The surface of yeast LST7 that this antibody covered was a patchwork of loops, strand residues and one face of a helix. Lysines and arginines were scattered across it, along with some acidic side chains and a nonpolar patch of phenylalanine and proline.

The Saccharomyces cerevisiae target had this sequence: MSSTVISLAHFCDKHGPRIISVTQSAEKGTLGEELLVPDYPTESYCESCLLQFPEESTRSMRCFIEDVPFITTQYSSIRYQLLNSIIKRAFSEETMIYDNMPFIFFDDLRGLNLVIGFKLYDENARGNERRYCFILTVDSRSHDDSMKMLSEHWNFIIGGFDKMIAYIKNIHKSEFLGKNKTVENNLETLNNNAFIGSYLRANKSKFGRNLVSLTDDKFLFVRIHKWNSFLLHTVMNENKLP

The starting antibody Fv was this: VH: QVELVQSGAEVKKPGESLKISCKGSGYPFTMYWIGWVRQAPGKGLEWMGIIYPGDSNTRYSPSFQGQVTISADKSISTAYLQWSSLKASDTAMYYCARQPYELGWFDPWGQGTLVTVSS VL: DIALTQPASVSGSPGQSITISCTGTSSDVGTYNWVSWYQQHPGKAPKLMIYDVKKRPSGVSNRFSGSKSGNTASLTISGLQAEDEADYYCSSYTDSDTLVVFGGGTKLTVL

A model of the two together, with the target as the first chain:
């Protein structure tokens, strides 16, 4: 039974902290269908919270690595309440500064959590920024066992998150600069403080955008799913449990 | 200036209906939550529920679920709290307050609407 | 639901510092850094003094500060002044259907 999951979460202007995706494994040799999420509650999700795969209406993805199924969903039916609490704590931590500096927290209920936060520019967002994090959650009843696993895999996990974050930032920056050269030119006139403030207020009112929209990459969540599955598989193989 | 202005005090009898209002100005009304808070005479603050006027998403405290209705008319930047049948125990001060997201703090507060229910 | 415990009253003399406590549980104050403090003068609406444990909104005097340790949040008022006499309420996020709970309130008297 896997007790380790990787989550992607953000701070929604409407909802506060929300899970966008959870990647977890099922037992080797199974199809992992018990990890499929129940209904998507419409009132609990907005466009910025949305997990979006290329096929319309698809909210889950599954792959197999050496016969181990890995599933990415918007909900974890097994861990929903705990993961919801975990992301709310993560975004409330003073050490969350969104600059690729990892931090950890642990308690008996929520397990050991490694968090790396990052930001993306979004003119539709309040304050023109969207805040995100990746979280590795190790749900072990022993703090010492969880710390051993984390310490043995520290550089690998952090390096893996850093690579995905850099990828997301680079394609977001390329898409933003490529399509919004007028916005870039306006930012270069920063000496006009009153004009910039008034101009930004005039661009308010749109719904927040999901990561697919911010990057113009309809396969982004497929890439995140495959990468997070690879990270989990590597960590789980090196910490073989009976 | 960000303001919430509430309707005036009400004196009612048990069994009567009532709808009180909270008008927001000076900010994007549809992009923030409006919460309702009750304060019985000489007592503390009680959270009743919230609404997101942009899409009418509404949540109630369990103590108030089914006891009141929270609604909004975004075309006039106004939120409402209403009772279909008032009780004497509904006598209280009622505040509306703006909340930046579901978990956030309350700022600003309306001036309050005193509701008195007596025979 | 979850109740936040505050002392019923505290008092101090002008110029002193006082502290008002707000005790919750490991499921609210102990876990989340979403604690707020509100000041309420008689007949007036509450006013936000502190949010996110220690952050001060614009226009609130730096004599007001917040902190948290374990399951207890604290509001400290330094350089106490007569106009600080009011009721003070804490609030916290909870995972319950209630979402937000208030403390019972503390009456501050300035002697």

Every complex I describe was a computed model, and every outcome was a prediction drawn from such models, with nothing measured. Residues are numbered sequentially along each chain, without an antibody numbering scheme. Binder residues carry the label VH or VL, and all others belong to LST7.

Round one was VH Y52T, in CDR-H2, and predicted affinity was far lower than for the starting design. The tyrosine had rested against target K14. With threonine, the antibody could not be placed reliably, so there were no new contacts to trust. Presumably the short side chain could not replace a broad ring lying along the lysine.

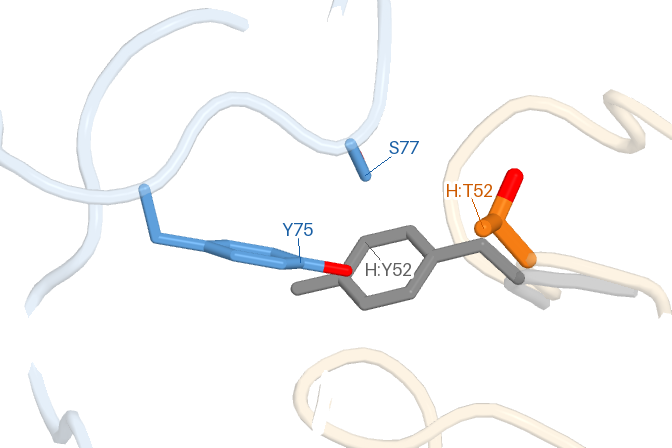
VH Y52T is shown near target Y75 and S77, with the old binder overlaid on the new pose, the old side chain gray, the new one orange and target residues blue. These views use one predicted model apiece and draw its polar contacts as dashes; the description keeps to bonds found in a majority of the models.

Round two tried VH P100D, in CDR-H3, which gave a much lower predicted affinity. The proline's backbone had made a hydrogen bond to target R126, and the mutant had no dependable pose. Aspartate has the same backbone carbonyl, so the trouble may have been lost loop rigidity or a poorly accommodated charge.

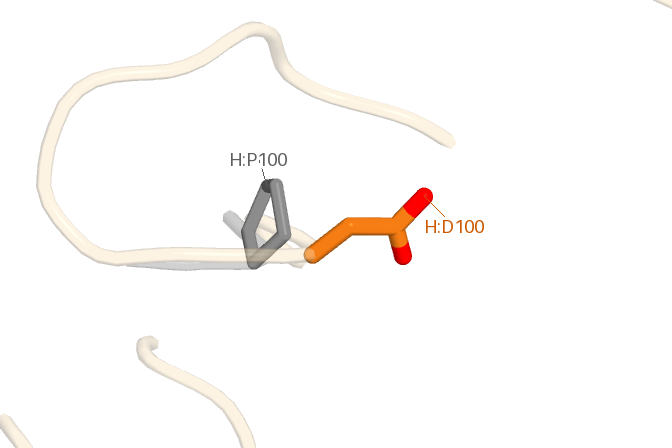
VH P100D is shown with the old binder overlaid on the new pose and no target residue near enough to draw.

Next door, round three made VH Y101V, and predicted affinity fell sharply. The tyrosine had lain against target F11 and G16, whereas the valine model left the binding arrangement uncertain. A flat ring can settle closely over a glycine, and valine probably lacked the reach and shape to do so.

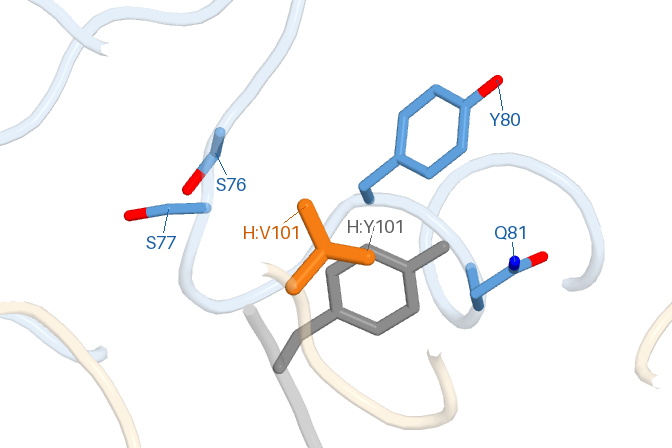
VH Y101V appears near target S76, S77, Y80 and Q81, with the old binder overlaid on the new pose.

With VH W33M in round four, predicted affinity was again far lower. This CDR-H1 tryptophan had pressed against target K14 and hydrogen-bonded to its backbone. Methionine has neither the ring nor its NH donor, a plausible explanation, although no convincing complex emerged to check it. The starting sequence remained the working design.

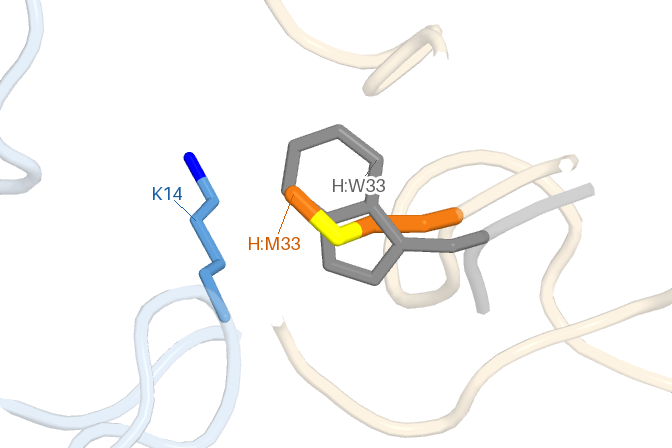
VH W33M is shown with target K14.

Round five introduced VH L103F in CDR-H3. Predicted affinity was higher, and this became the working design. Both leucine and phenylalanine touched target P17 and K88, so the partners alone did not explain the gain. The ring may have fitted more fully against the proline and the lysine's hydrocarbon stem.

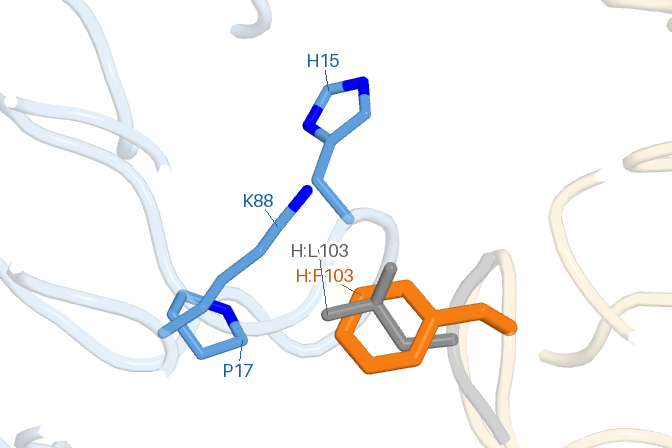
VH L103F is shown among target H15, P17 and K88.

In round six, VH M31S left predicted affinity about the same. This CDR-H1 position kept its backbone hydrogen bond to target R126, and serine added a bond to the backbone of S205. Elsewhere, VH P28 met S205 and VH Y52 met F207, while VL T31 left R110. These exchanges brought no clear advantage, and methionine stayed.

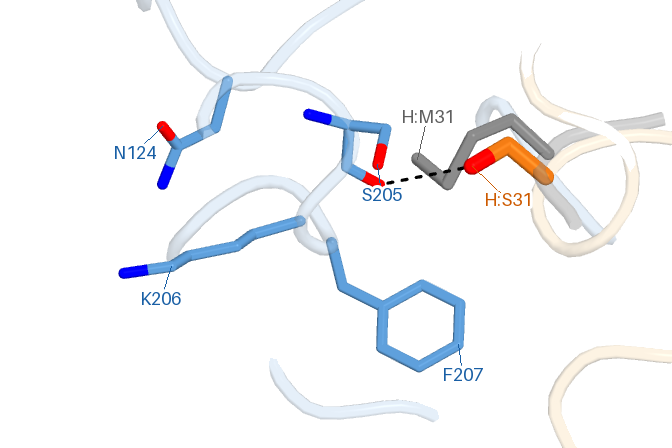
VH M31S appears with target N124, S205, K206 and F207.

Round seven, VH Y32Q, also made little difference to predicted affinity. The tyrosine had leaned on target R126, whereas glutamine hydrogen-bonded to the backbone of L200, and its CDR-H1 neighbors picked up A202 and N203. Meanwhile, VH M31 lost its bond to R126, VL Y32 lost its bond to S85, and VL T31 left R110. Gains and losses seemed to cancel, and the mutation was set aside.

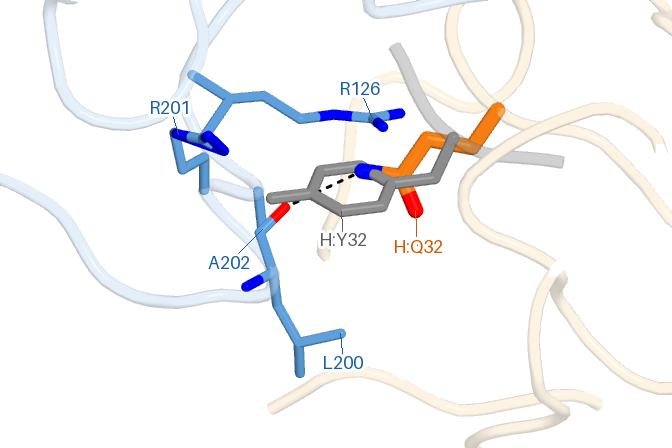
VH Y32Q is shown with target R126, L200, R201 and A202.

Round eight brought VH M31D, and predicted affinity rose. Aspartate preserved the backbone bond to target R126 and added a hydrogen bond to S205. Serine had also reached S205, through that residue's backbone, without benefit, so I would infer that negative charge helped near the basic R126 and K206. The working design now carried VH M31D and VH L103F.

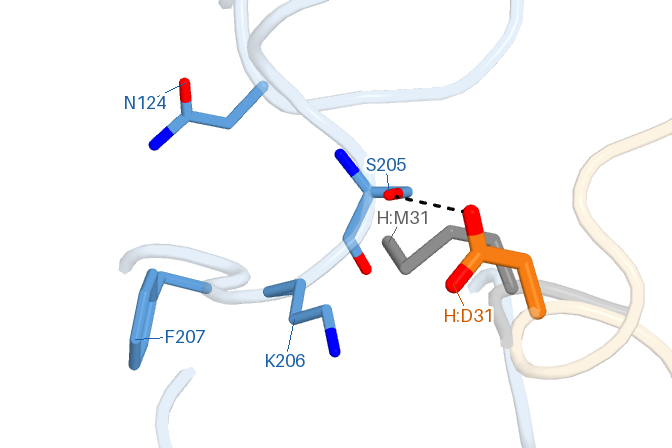
VH M31D appears with target N124, S205, K206 and F207.

Round nine paired VL W34H in CDR-L1 with VL Y93W in CDR-L3, and predicted affinity came out lower. VL W34 had been touching target F11, F91 and S92 and hydrogen-bonding to the backbone of K88, but histidine held no lasting contact. VL W93 kept the tyrosine's contact with K88 and reached P17, and the backbone of VL T94 bonded to K88. However, VH F103 lost both P17 and K88, perhaps displaced by the larger ring. Either mutation could have done the damage, and neither was kept.

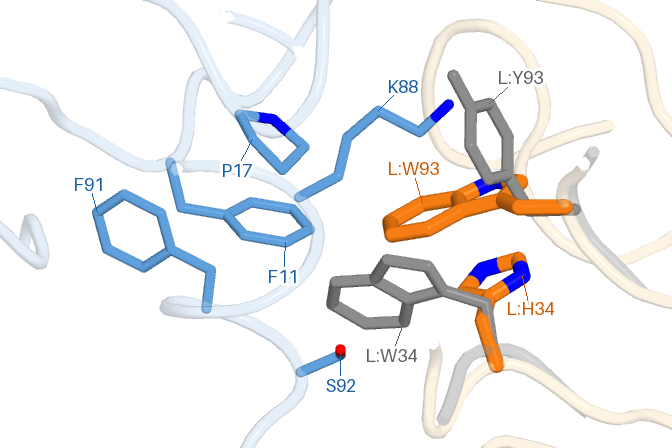
VL W34H and VL Y93W are shown with target F11, P17, K88, F91 and S92.

For VH Y32W, in round ten, predicted affinity was essentially unchanged. Tryptophan lay against target R126 just as tyrosine had. Aromatic faces suit arginine, but the extra ring area apparently added nothing, and the working design kept tyrosine.

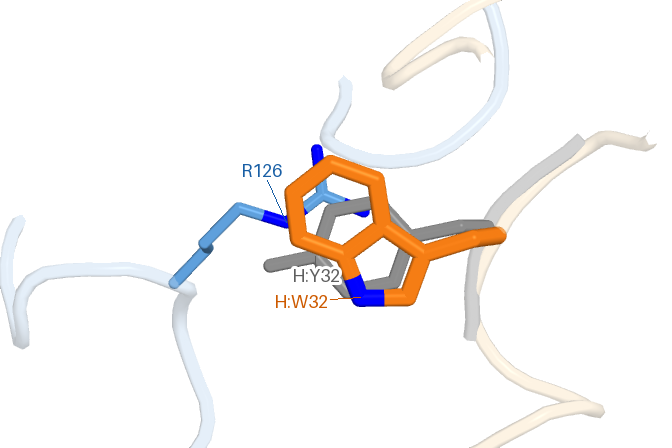
VH Y32W is shown beside target R126.

Round eleven combined VH N57D with VL W34Y. The pair gave higher predicted affinity and entered the working design. In CDR-H2, the asparagine had only grazed target K14, whereas aspartate sat against it and formed a salt bridge. In VL, tyrosine kept the bond to the K88 backbone and the contact with S92, giving up F11 and F91 while settling against K88. Nearby, VL Y32 gained packing with S85. The salt bridge offered an attractive explanation, but neither mutation was tested alone, so the credit belonged to the pair.

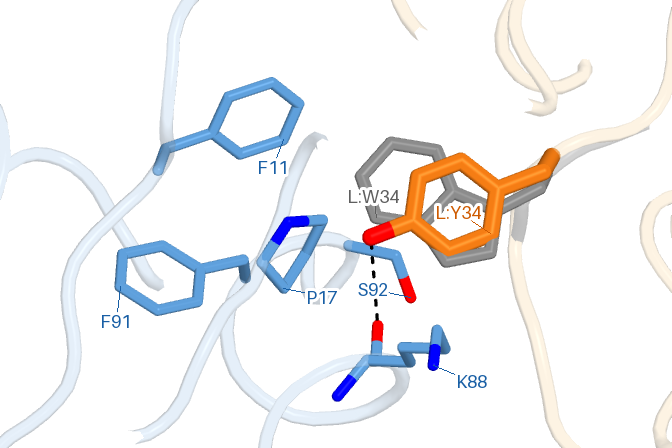
VL W34Y is shown with target F11, P17, K88, F91 and S92.

Round twelve made VH E102Q in CDR-H3, and predicted affinity held roughly level. Glutamine retained the backbone-to-backbone bond with target K14 and the contact with H15, but lost the salt bridge to R18. Among other shifts, VH R59 gained a hydrogen bond to T42 and a salt bridge to E43. Either the R18 bridge contributed little or the new contacts made up for it. Glutamate stayed.

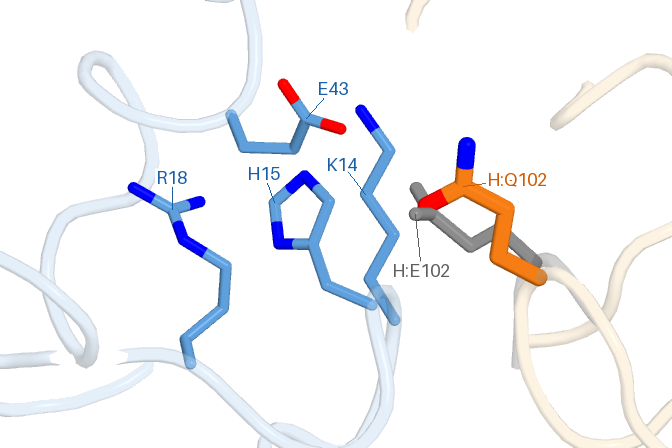
VH E102Q appears with target K14, H15, R18 and E43.

In round thirteen, VL Y93K lowered predicted affinity and was not retained. Lysine still touched target K88, but it put a positive side chain against a positive partner. VH F103 again lost P17 and K88, and new hydrogen bonds from VH T30 to N203 and from VL T94 to K88 evidently did not compensate. Both variants that replaced VL Y93 disturbed VH F103, suggesting that the tyrosine helped keep that ring seated.

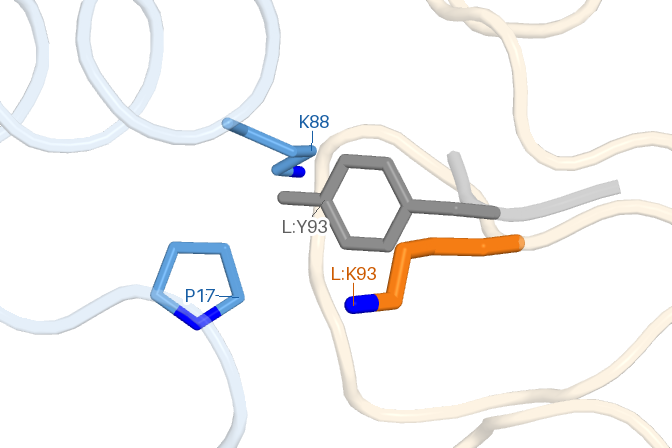
VL Y93K is shown with target P17 and K88.

Round fourteen joined VH D31S to VH F103I, with about the same predicted affinity as the working design. By then VH D31 had been forming a salt bridge with target K206. Serine lost this while keeping the backbone bond to R126, and isoleucine held K88 but let go of P17. VH K74 also came near the like-charged K206. The contacts did not explain why these changes cost so little, a caution against treating either replaced residue as indispensable. The pair was not adopted.

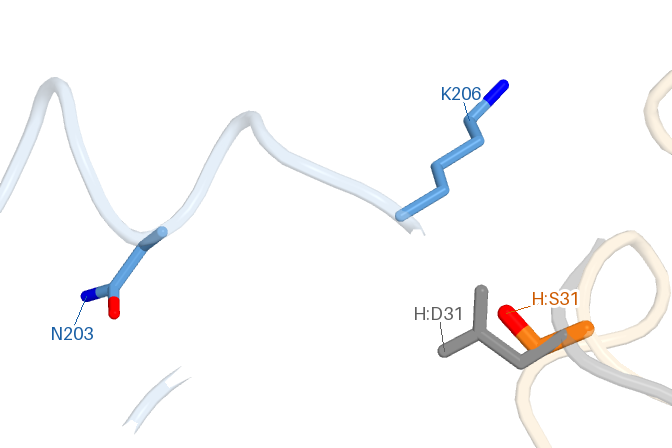
VH D31S appears with target N203 and K206.

The best design overall was therefore the one from round eleven, carrying VH M31D, VH N57D, VH L103F and VL W34Y. Its predicted affinity was far higher than that of the start, and its interface was modeled with confidence.

Its sequence was this: VH: QVELVQSGAEVKKPGESLKISCKGSGYPFTDYWIGWVRQAPGKGLEWMGIIYPGDSDTRYSPSFQGQVTISADKSISTAYLQWSSLKASDTAMYYCARQPYEFGWFDPWGQGTLVTVSS VL: DIALTQPASVSGSPGQSITISCTGTSSDVGTYNYVSWYQQHPGKAPKLMIYDVKKRPSGVSNRFSGSKSGNTASLTISGLQAEDEADYYCSSYTDSDTLVVFGGGTKLTVL

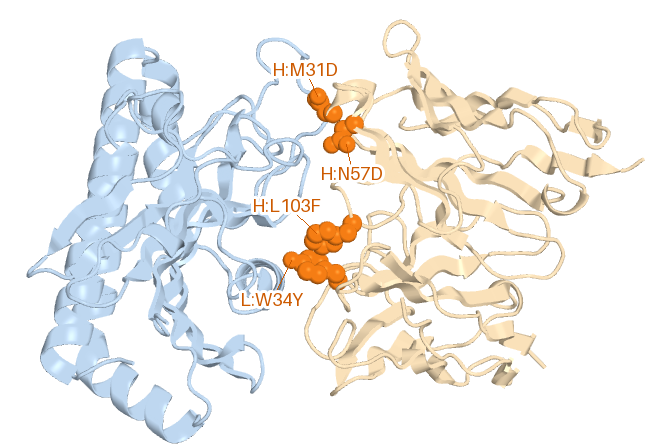
The whole final complex is shown with LST7 pale blue, the binder pale orange and the side chains that differ from the start as orange spheres.

So what did this target want from a binder? Around target K14, the predictions favored aromatic walls and acidic partners: VH W33 and VH Y52 against the lysine, with VH D55 and VH D57 meeting its charge. In CDR-H3, they favored proline at VH 100 by R126, tyrosine at VH 101 over F11 and G16, and phenylalanine over leucine at VH 103 against P17 and K88. Aspartate was the preferred single change at VH 31, near S205 and K206, although serine there combined with isoleucine at VH 103 did about as well.

Along the helix, the favored design placed tyrosines at VL 34 and VL 93 against K88. There was latitude at VH 32, which accepted glutamine or tryptophan, and at VH 102, which could lose its charge. The predictions argued against trading the rings at VH 33, VH 52 or VH 101 for smaller nonaromatic side chains, putting aspartate in place of VH P100, setting a positive charge beside K88, or making VL changes that pulled VH F103 off the target.